# An antibody Fv against a YXWGXW repeat-containing protein

The target, a YXWGXW repeat-containing protein from a Cloacimonadota bacterium: MEVMMKVLRKLNWLLLFGFILTTSCTAGTVYVRQTPPKVIVEVKPAKPYKTAVWISGYWKWNKRRHKYVWINGHWKKVKHGKTWKTGFWKQTPQGWIWVKGYWK

The starting heavy chain (HC) and light chain (LC), each numbered sequentially: VH: EVQLVESGGGVVQPGRSLRLSCAASGFTFSNYAMHWVRQAPGKGPEWVAVISLRGDSTHSADSVKGRFTISRDNSFNTLYLQMNSLGPEDTAVYYCARDKYQGADDLIIEAFSFWGQGTLVTVSS VL: QSVLTQPPSVSGAPGQRVTISCTGSSSYIGADSYVHWYQQLPGRAPKLLIFDDDIQGSGVPDRFSGSKSGTSASLAITGLQTEDEAYYYCQSSDTSGTSAVFGGGTKVTVL

All structures and binding outcomes here were predicted from models of the interface, not measured.

## The loops around the target's K63–R65

The first variant combined HC I108V with LC A31L/Y34K/D94Y. HC I108 lay against the target's R64 and R65, while LC A31 and LC D94 made backbone hydrogen bonds with its K63 and R64, respectively. LC Y34 hydrogen-bonded to the target's K60 and to the backbone of W61 and K63. Predicted affinity fell sharply, and no reliable pose emerged. Putting lysine among target lysines was a plausible cause, though no edit was isolated.

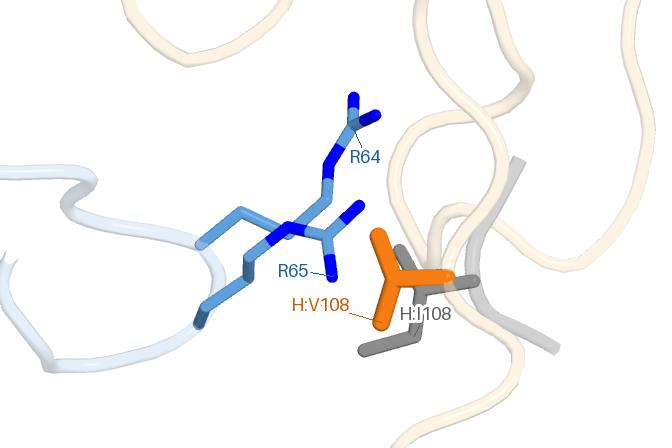
HC I108V beside the target's R64 and R65, with the old side chain gray, the new one orange and target residues blue. These views use one predicted model apiece and draw its polar contacts as dashes; the text goes by what most predictions agree on, which may be fewer bonds.

## HC Y101 and the target's V69 and I71

HC Y101T came with LC D32S/F51L/D53E. HC Y101 rested on the target's V69 and I71, LC F51 also met I71, and the two aspartates only grazed the target. The variant was predicted to bind worse. HC T101 kept only V69, LC L51 scarcely reached I71, and LC Y34 lost its bond to the target's K60. Shrinking both aromatic residues may have left I71 poorly covered.

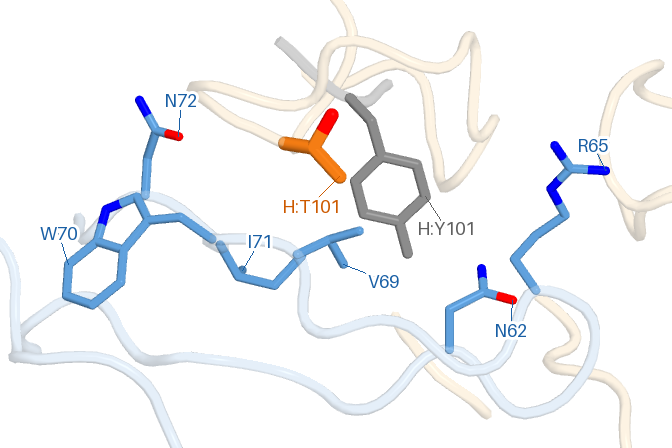
HC Y101T with the target's N62, R65 and V69–N72.

Next, HC Y101E/I108L and LC A31D/I55V altered three positions already described, plus LC I55, which leaned on the target's K60. Predicted affinity was about unchanged. HC E101 traded its hydrophobic partners for contact with the target's R65 and a salt bridge to K67, while the other edited residues kept their main contacts. The new charge pair may have offset the lost packing, but the starting sequence remained the parent sequence.

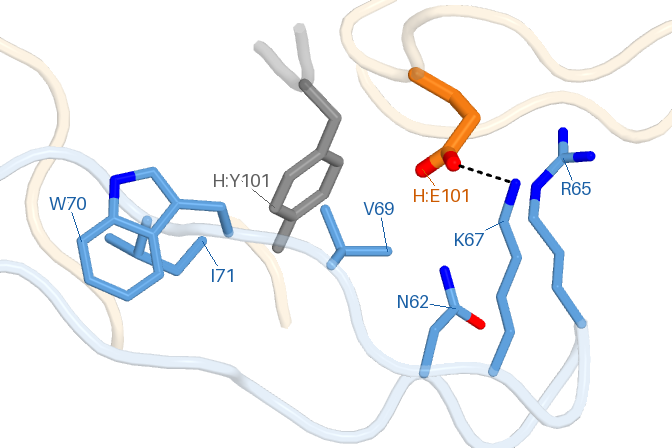
HC Y101E with the target's N62, R65, K67 and V69–I71.

HC Y101N/D106E was paired with LC A31L/G97L. Besides revisiting HC Y101 and LC A31, this changed HC D106, salt-bridged to the target's R65, and LC G97, which brushed R64. The variant came out far behind in the prediction, without a dependable pose. Both failures to find a pose so far included LC A31L, hinting that leucine fitted poorly where aspartate had been tolerated.

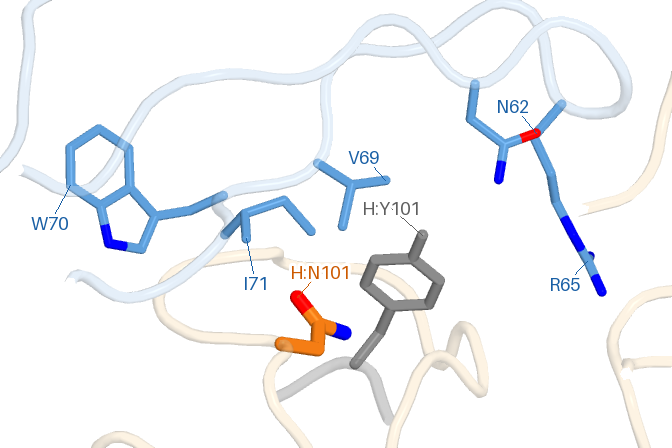
HC Y101N with the target's N62, R65 and V69–I71.

HC Y101S alone removed the ring lying over the target's V69 and I71. The prediction hardly moved. Serine only skimmed that surface, and the contacts of LC F51 with the target's I71 and LC Y34 with K60 lapsed, while LC D32 gained a backbone hydrogen bond with R64. The tyrosine was apparently dispensable in this background, so its loss was an unconvincing sole explanation for the earlier setbacks.

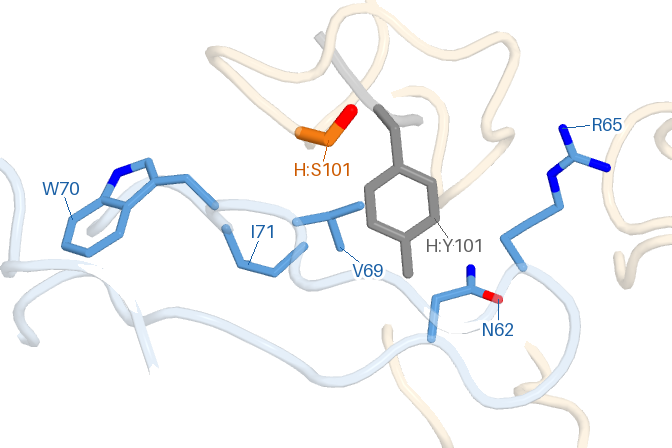
HC Y101S with the target's N62, R65 and V69–I71.

## The edges of CDR-H3 and the neighboring LC contacts

HC I109L changed a residue in only glancing contact with the target's R64. Predicted affinity held steady. Leucine made no lasting contact, so there was probably little to gain or lose.

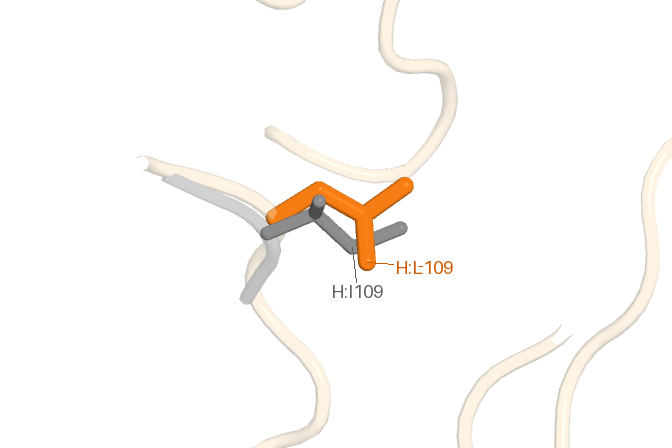
HC I109L, with the old binder laid onto the new pose and no target residue close enough to draw.

HC I109Q was combined with LC D32M/F51L/Q56E. HC I109 and LC D32 grazed the target's R64, LC F51 lay against I71, and LC Q56 hydrogen-bonded to K76. The combination was computed to be unfavorable. LC M32 settled against the target's K63 and LC E56 formed a salt bridge with K76, but LC L51 and HC Y101 both lost their packing with I71. As in the earlier LC F51L variant, weaker coverage of I71 may have been responsible.

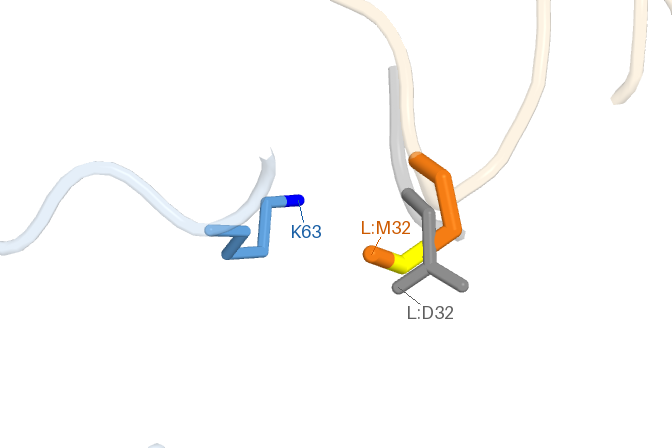
LC D32M beside the target's K63.

HC Q102Y replaced a glutamine that just reached the target's N72. Predicted affinity rose. The tyrosine lay against the target's I40 and W70, probably burying nonpolar surface that the smaller, polar glutamine had left unused. As the only edit, it could be credited with the gain, and this variant became the parent sequence.

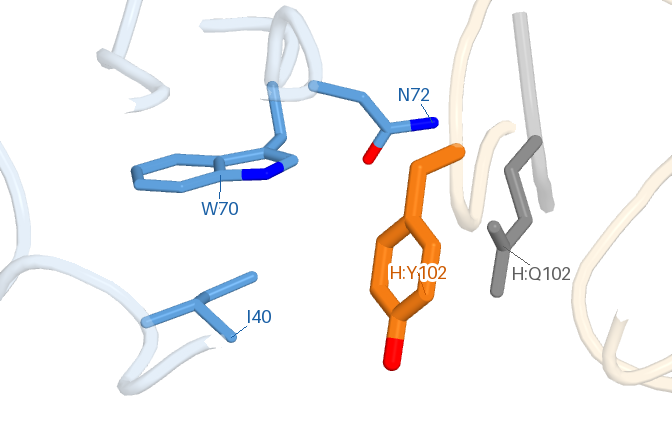
HC Q102Y with the target's I40, W70 and N72.

HC Y102S/A104N/I108L and LC I55A followed. HC Y102 covered the target's I40 and W70, HC A104 brushed R65, HC I108 contacted R64 and R65, and LC I55 rested on K60. Predicted affinity decreased steeply, and the model found no trustworthy pose. Removing the new aromatic contact likely contributed, though the other edits could also have mattered.

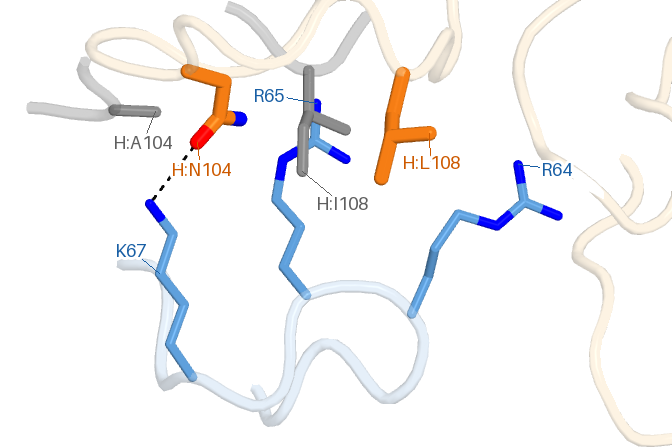
HC I108L/A104N with the target's R64, R65 and K67.

## The target's K60 and R65

HC Y101M was joined by LC D32K/D52Q/S93T. HC Y101 now touched the target's R65 as well as V69 and I71, LC D52 formed a salt bridge with K60, and LC D32 and LC S93 lay at the edge of R64. The variant was predicted to bind much worse and could not be placed reliably. Removing two acids and adding a lysine may have been a poor match for so positive a surface.

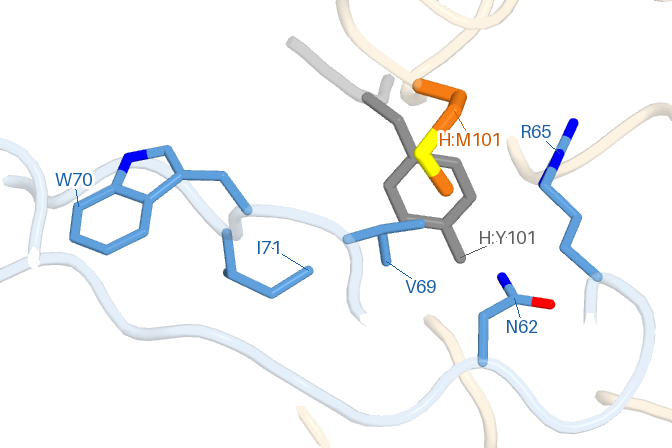
HC Y101M with the target's N62, R65 and V69–I71.

The next variant carried HC S52N/K100Q/A104V and LC T95R. HC S52 had no persistent contact, HC K100 and HC A104 skimmed the target's I71 and R65, respectively, and LC T95 made a backbone hydrogen bond with R64. It came out ahead in the prediction and became the parent sequence.

HC V104 now nestled against the target's R65 and V69, and HC Y101 gained a hydrogen bond to N62. LC R95 kept the backbone bond, while HC N52 and HC Q100 made no steady contact. Valine filling space beside the nonpolar stem of the arginine was an attractive explanation, but the four edits shared the credit.

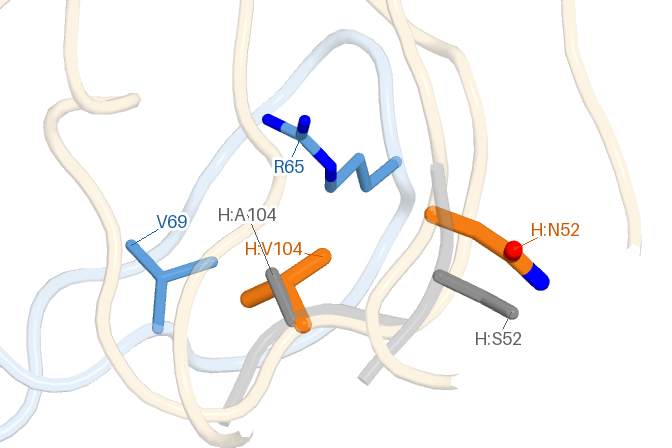
HC A104V/S52N, with the target's R65 and V69.

HC Y101F and LC Y34F/D52G/D94F changed polar groups across the site. HC Y101 hydrogen-bonded to the target's N62, LC Y34 to K60 and the nearby backbone, and LC D52 paired with K60. LC D94 had its backbone bond with the target's R64. The set was computed to be strongly unfavorable, with no credible pose. Phenylalanine keeps tyrosine's ring but lacks its hydroxyl, so lost hydrogen bonds and the missing salt bridge were likely causes.

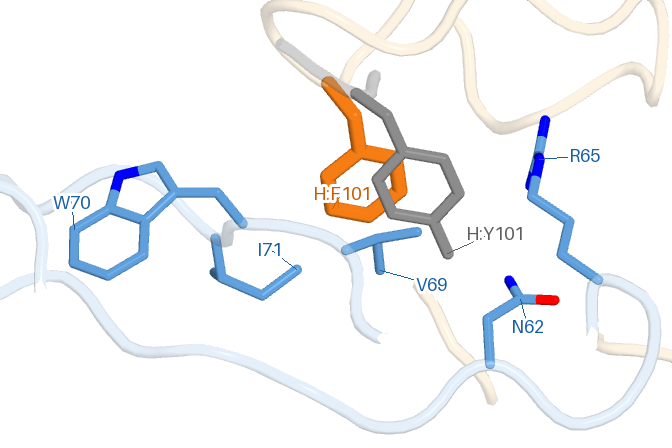
HC Y101F, laid onto the earlier design's pose, with the target's N62, R65 and V69–I71.

## CDR-H2, CDR-L2 and CDR-L3

HC S57K changed a CDR-H2 residue with no regular target contact. Predicted affinity stayed about level. The lysine also stood clear of the target, presumably too far away for its charge to matter.

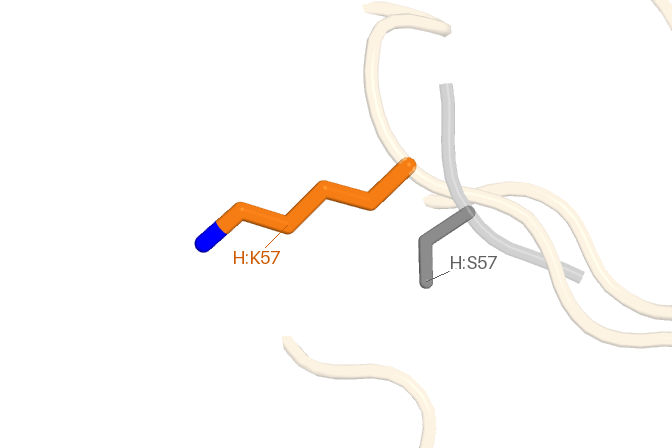
HC S57K, with no target residue near enough to draw.

HC V104G came with LC I55V/Q56R/R95S. HC V104 contacted the target's R65 and V69, LC I55 met K60, LC Q56 bonded to K76, and LC R95 made the backbone bond with R64. Predicted affinity fell a long way. HC G104 lost contact, LC R56 put positive charge next to the target's K76, and the side-chain bonds of HC Y101 to N62 and LC Y34 to K60 disappeared. LC S95 kept its backbone bond and LC I55V had been tolerated before, making lost packing at HC 104 and repulsion at LC 56 the likelier causes.

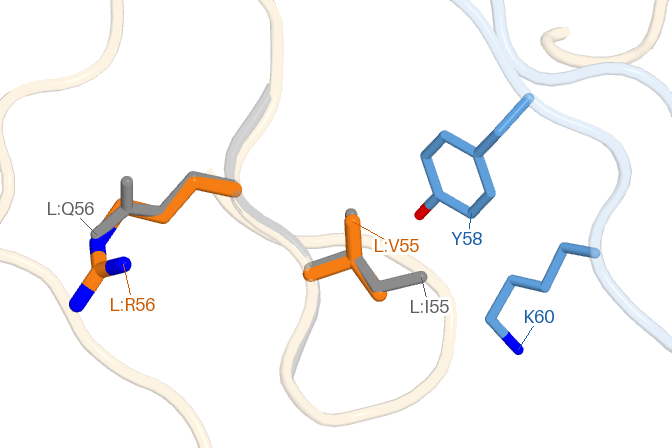
LC I55V/Q56R with the target's Y58 and K60, the old binder laid onto the new pose.

LC A100G trimmed a CDR-L3 residue that did not consistently reach the target. The edit was computed to be about neutral. Glycine made no contact either, and added packing between HC I108 and the target's R64 brought no evident benefit.

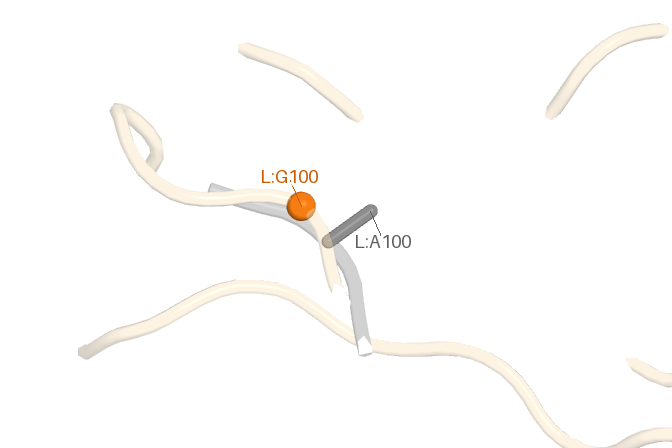
LC A100G, with no target residue within drawing distance.

LC D94N removed the charge from a residue with a backbone hydrogen bond to the target's R64. The variant was predicted to bind about as well as the parent sequence. Asparagine, similar in size, preserved the bond, suggesting that the charge was unnecessary here.

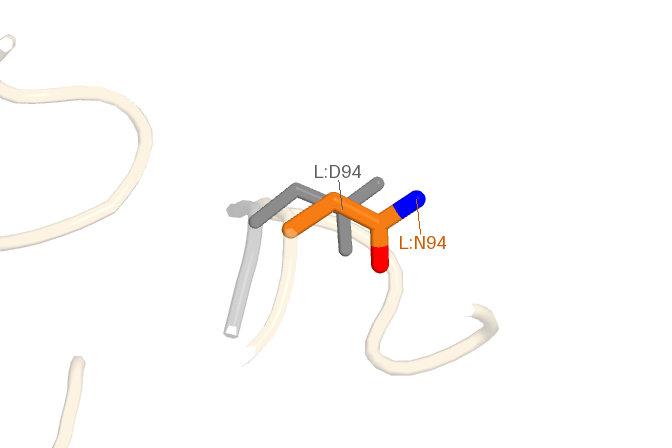
LC D94N, with no target residue close enough to show.

## The target's R64, I71 and N72

HC I108L was combined with LC S33G/F51N/S96G. HC I108 lay along the target's R65, LC F51 met I71, and both serines brushed R64. Predicted affinity decreased greatly. HC L108 retained its contacts, but LC N51 no longer reached the target, and HC E110 lost a salt bridge to the target's R64. This again pointed to the ring at LC 51, although two new glycines might also have loosened the loops.

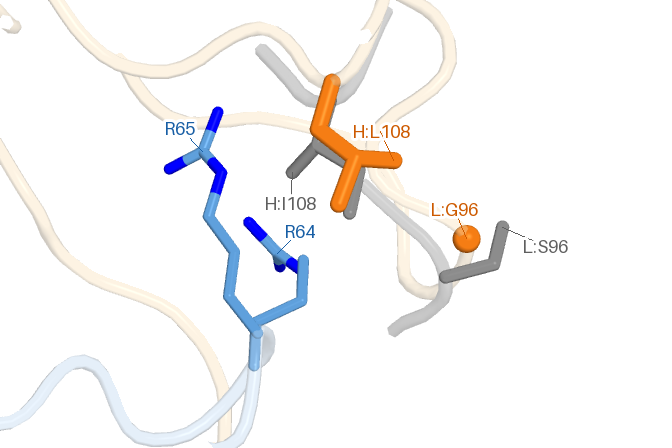
HC I108L and LC S96G with the target's R64 and R65.

HC Y32R replaced a CDR-H1 tyrosine that hydrogen-bonded to the target's N72. The variant came out roughly even in the prediction. Arginine made the same connection, so either long polar side chain seemed adequate, and the parent sequence was retained.

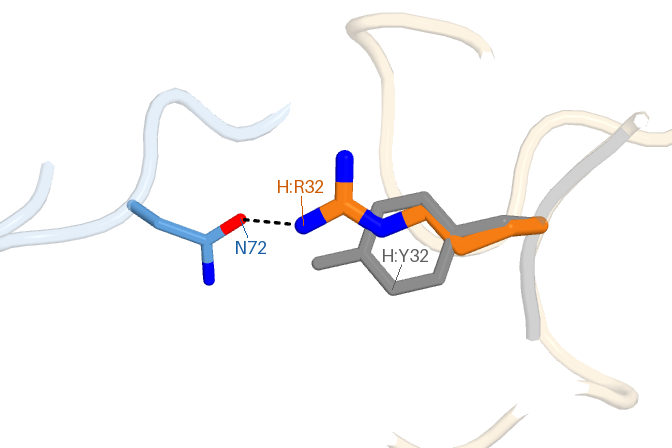
HC Y32R beside the target's N72.

## What this target wants from a binder

The best design carried HC S52N/K100Q/Q102Y/A104V and LC T95R. It was predicted to bind far better than the start, with moderate confidence in the modelled interface.

Its sequence: VH: EVQLVESGGGVVQPGRSLRLSCAASGFTFSNYAMHWVRQAPGKGPEWVAVINLRGDSTHSADSVKGRFTISRDNSFNTLYLQMNSLGPEDTAVYYCARDQYYGVDDLIIEAFSFWGQGTLVTVSS VL: QSVLTQPPSVSGAPGQRVTISCTGSSSYIGADSYVHWYQQLPGRAPKLLIFDDDIQGSGVPDRFSGSKSGTSASLAITGLQTEDEAYYYCQSSDRSGTSAVFGGGTKVTVL

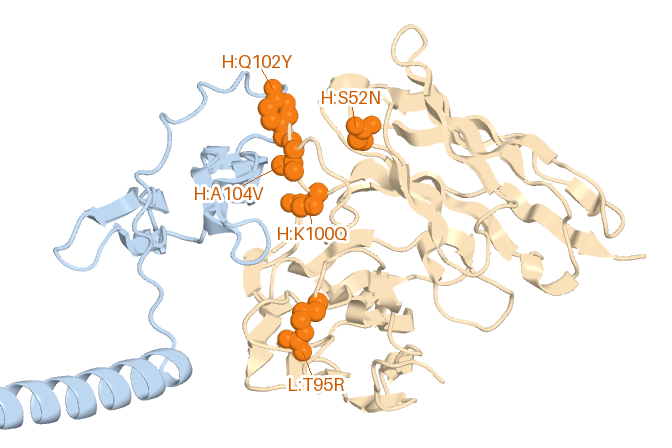
The final complex, with the target pale blue, the binder pale orange and side chains that differ from the start as orange spheres.

The predictions favored nonpolar contact with the target's hydrophobic patches. Tyrosine at HC 102, against the target's I40 and W70, was the only gain traced to a single edit. Valine at HC 104, against the target's R65 and V69, had less direct support. So did phenylalanine at LC 51, against the target's I71: every variant replacing it fell behind, but all carried other edits.

Around these contacts, the predictions favored acidic and hydrogen-bonding partners for the target's basic residues. HC D106 and HC E110 paired with the target's R65, HC E110 also with R64, LC D52 with K60, and LC D62 with K76 and K79. LC Y34 bonded to the target's K60 and nearby backbone, and HC Y101 to N62, although serine had served at HC 101 in the starting background. HC 32, 57 and 109 and LC 94 and 100 each tolerated a substitution without predicted gain.

The predictions argued against stripping LC Y34 or LC D52 of their polar groups, shrinking LC F51, HC Y102 or HC V104, and placing leucine at LC 31 or an aromatic ring at LC 94. Positive charge looked risky directly beside a target lysine, as at LC 56, though it was accepted at HC 32, HC 57 and LC 95. These cautions came from combined edits, so each remains an inference.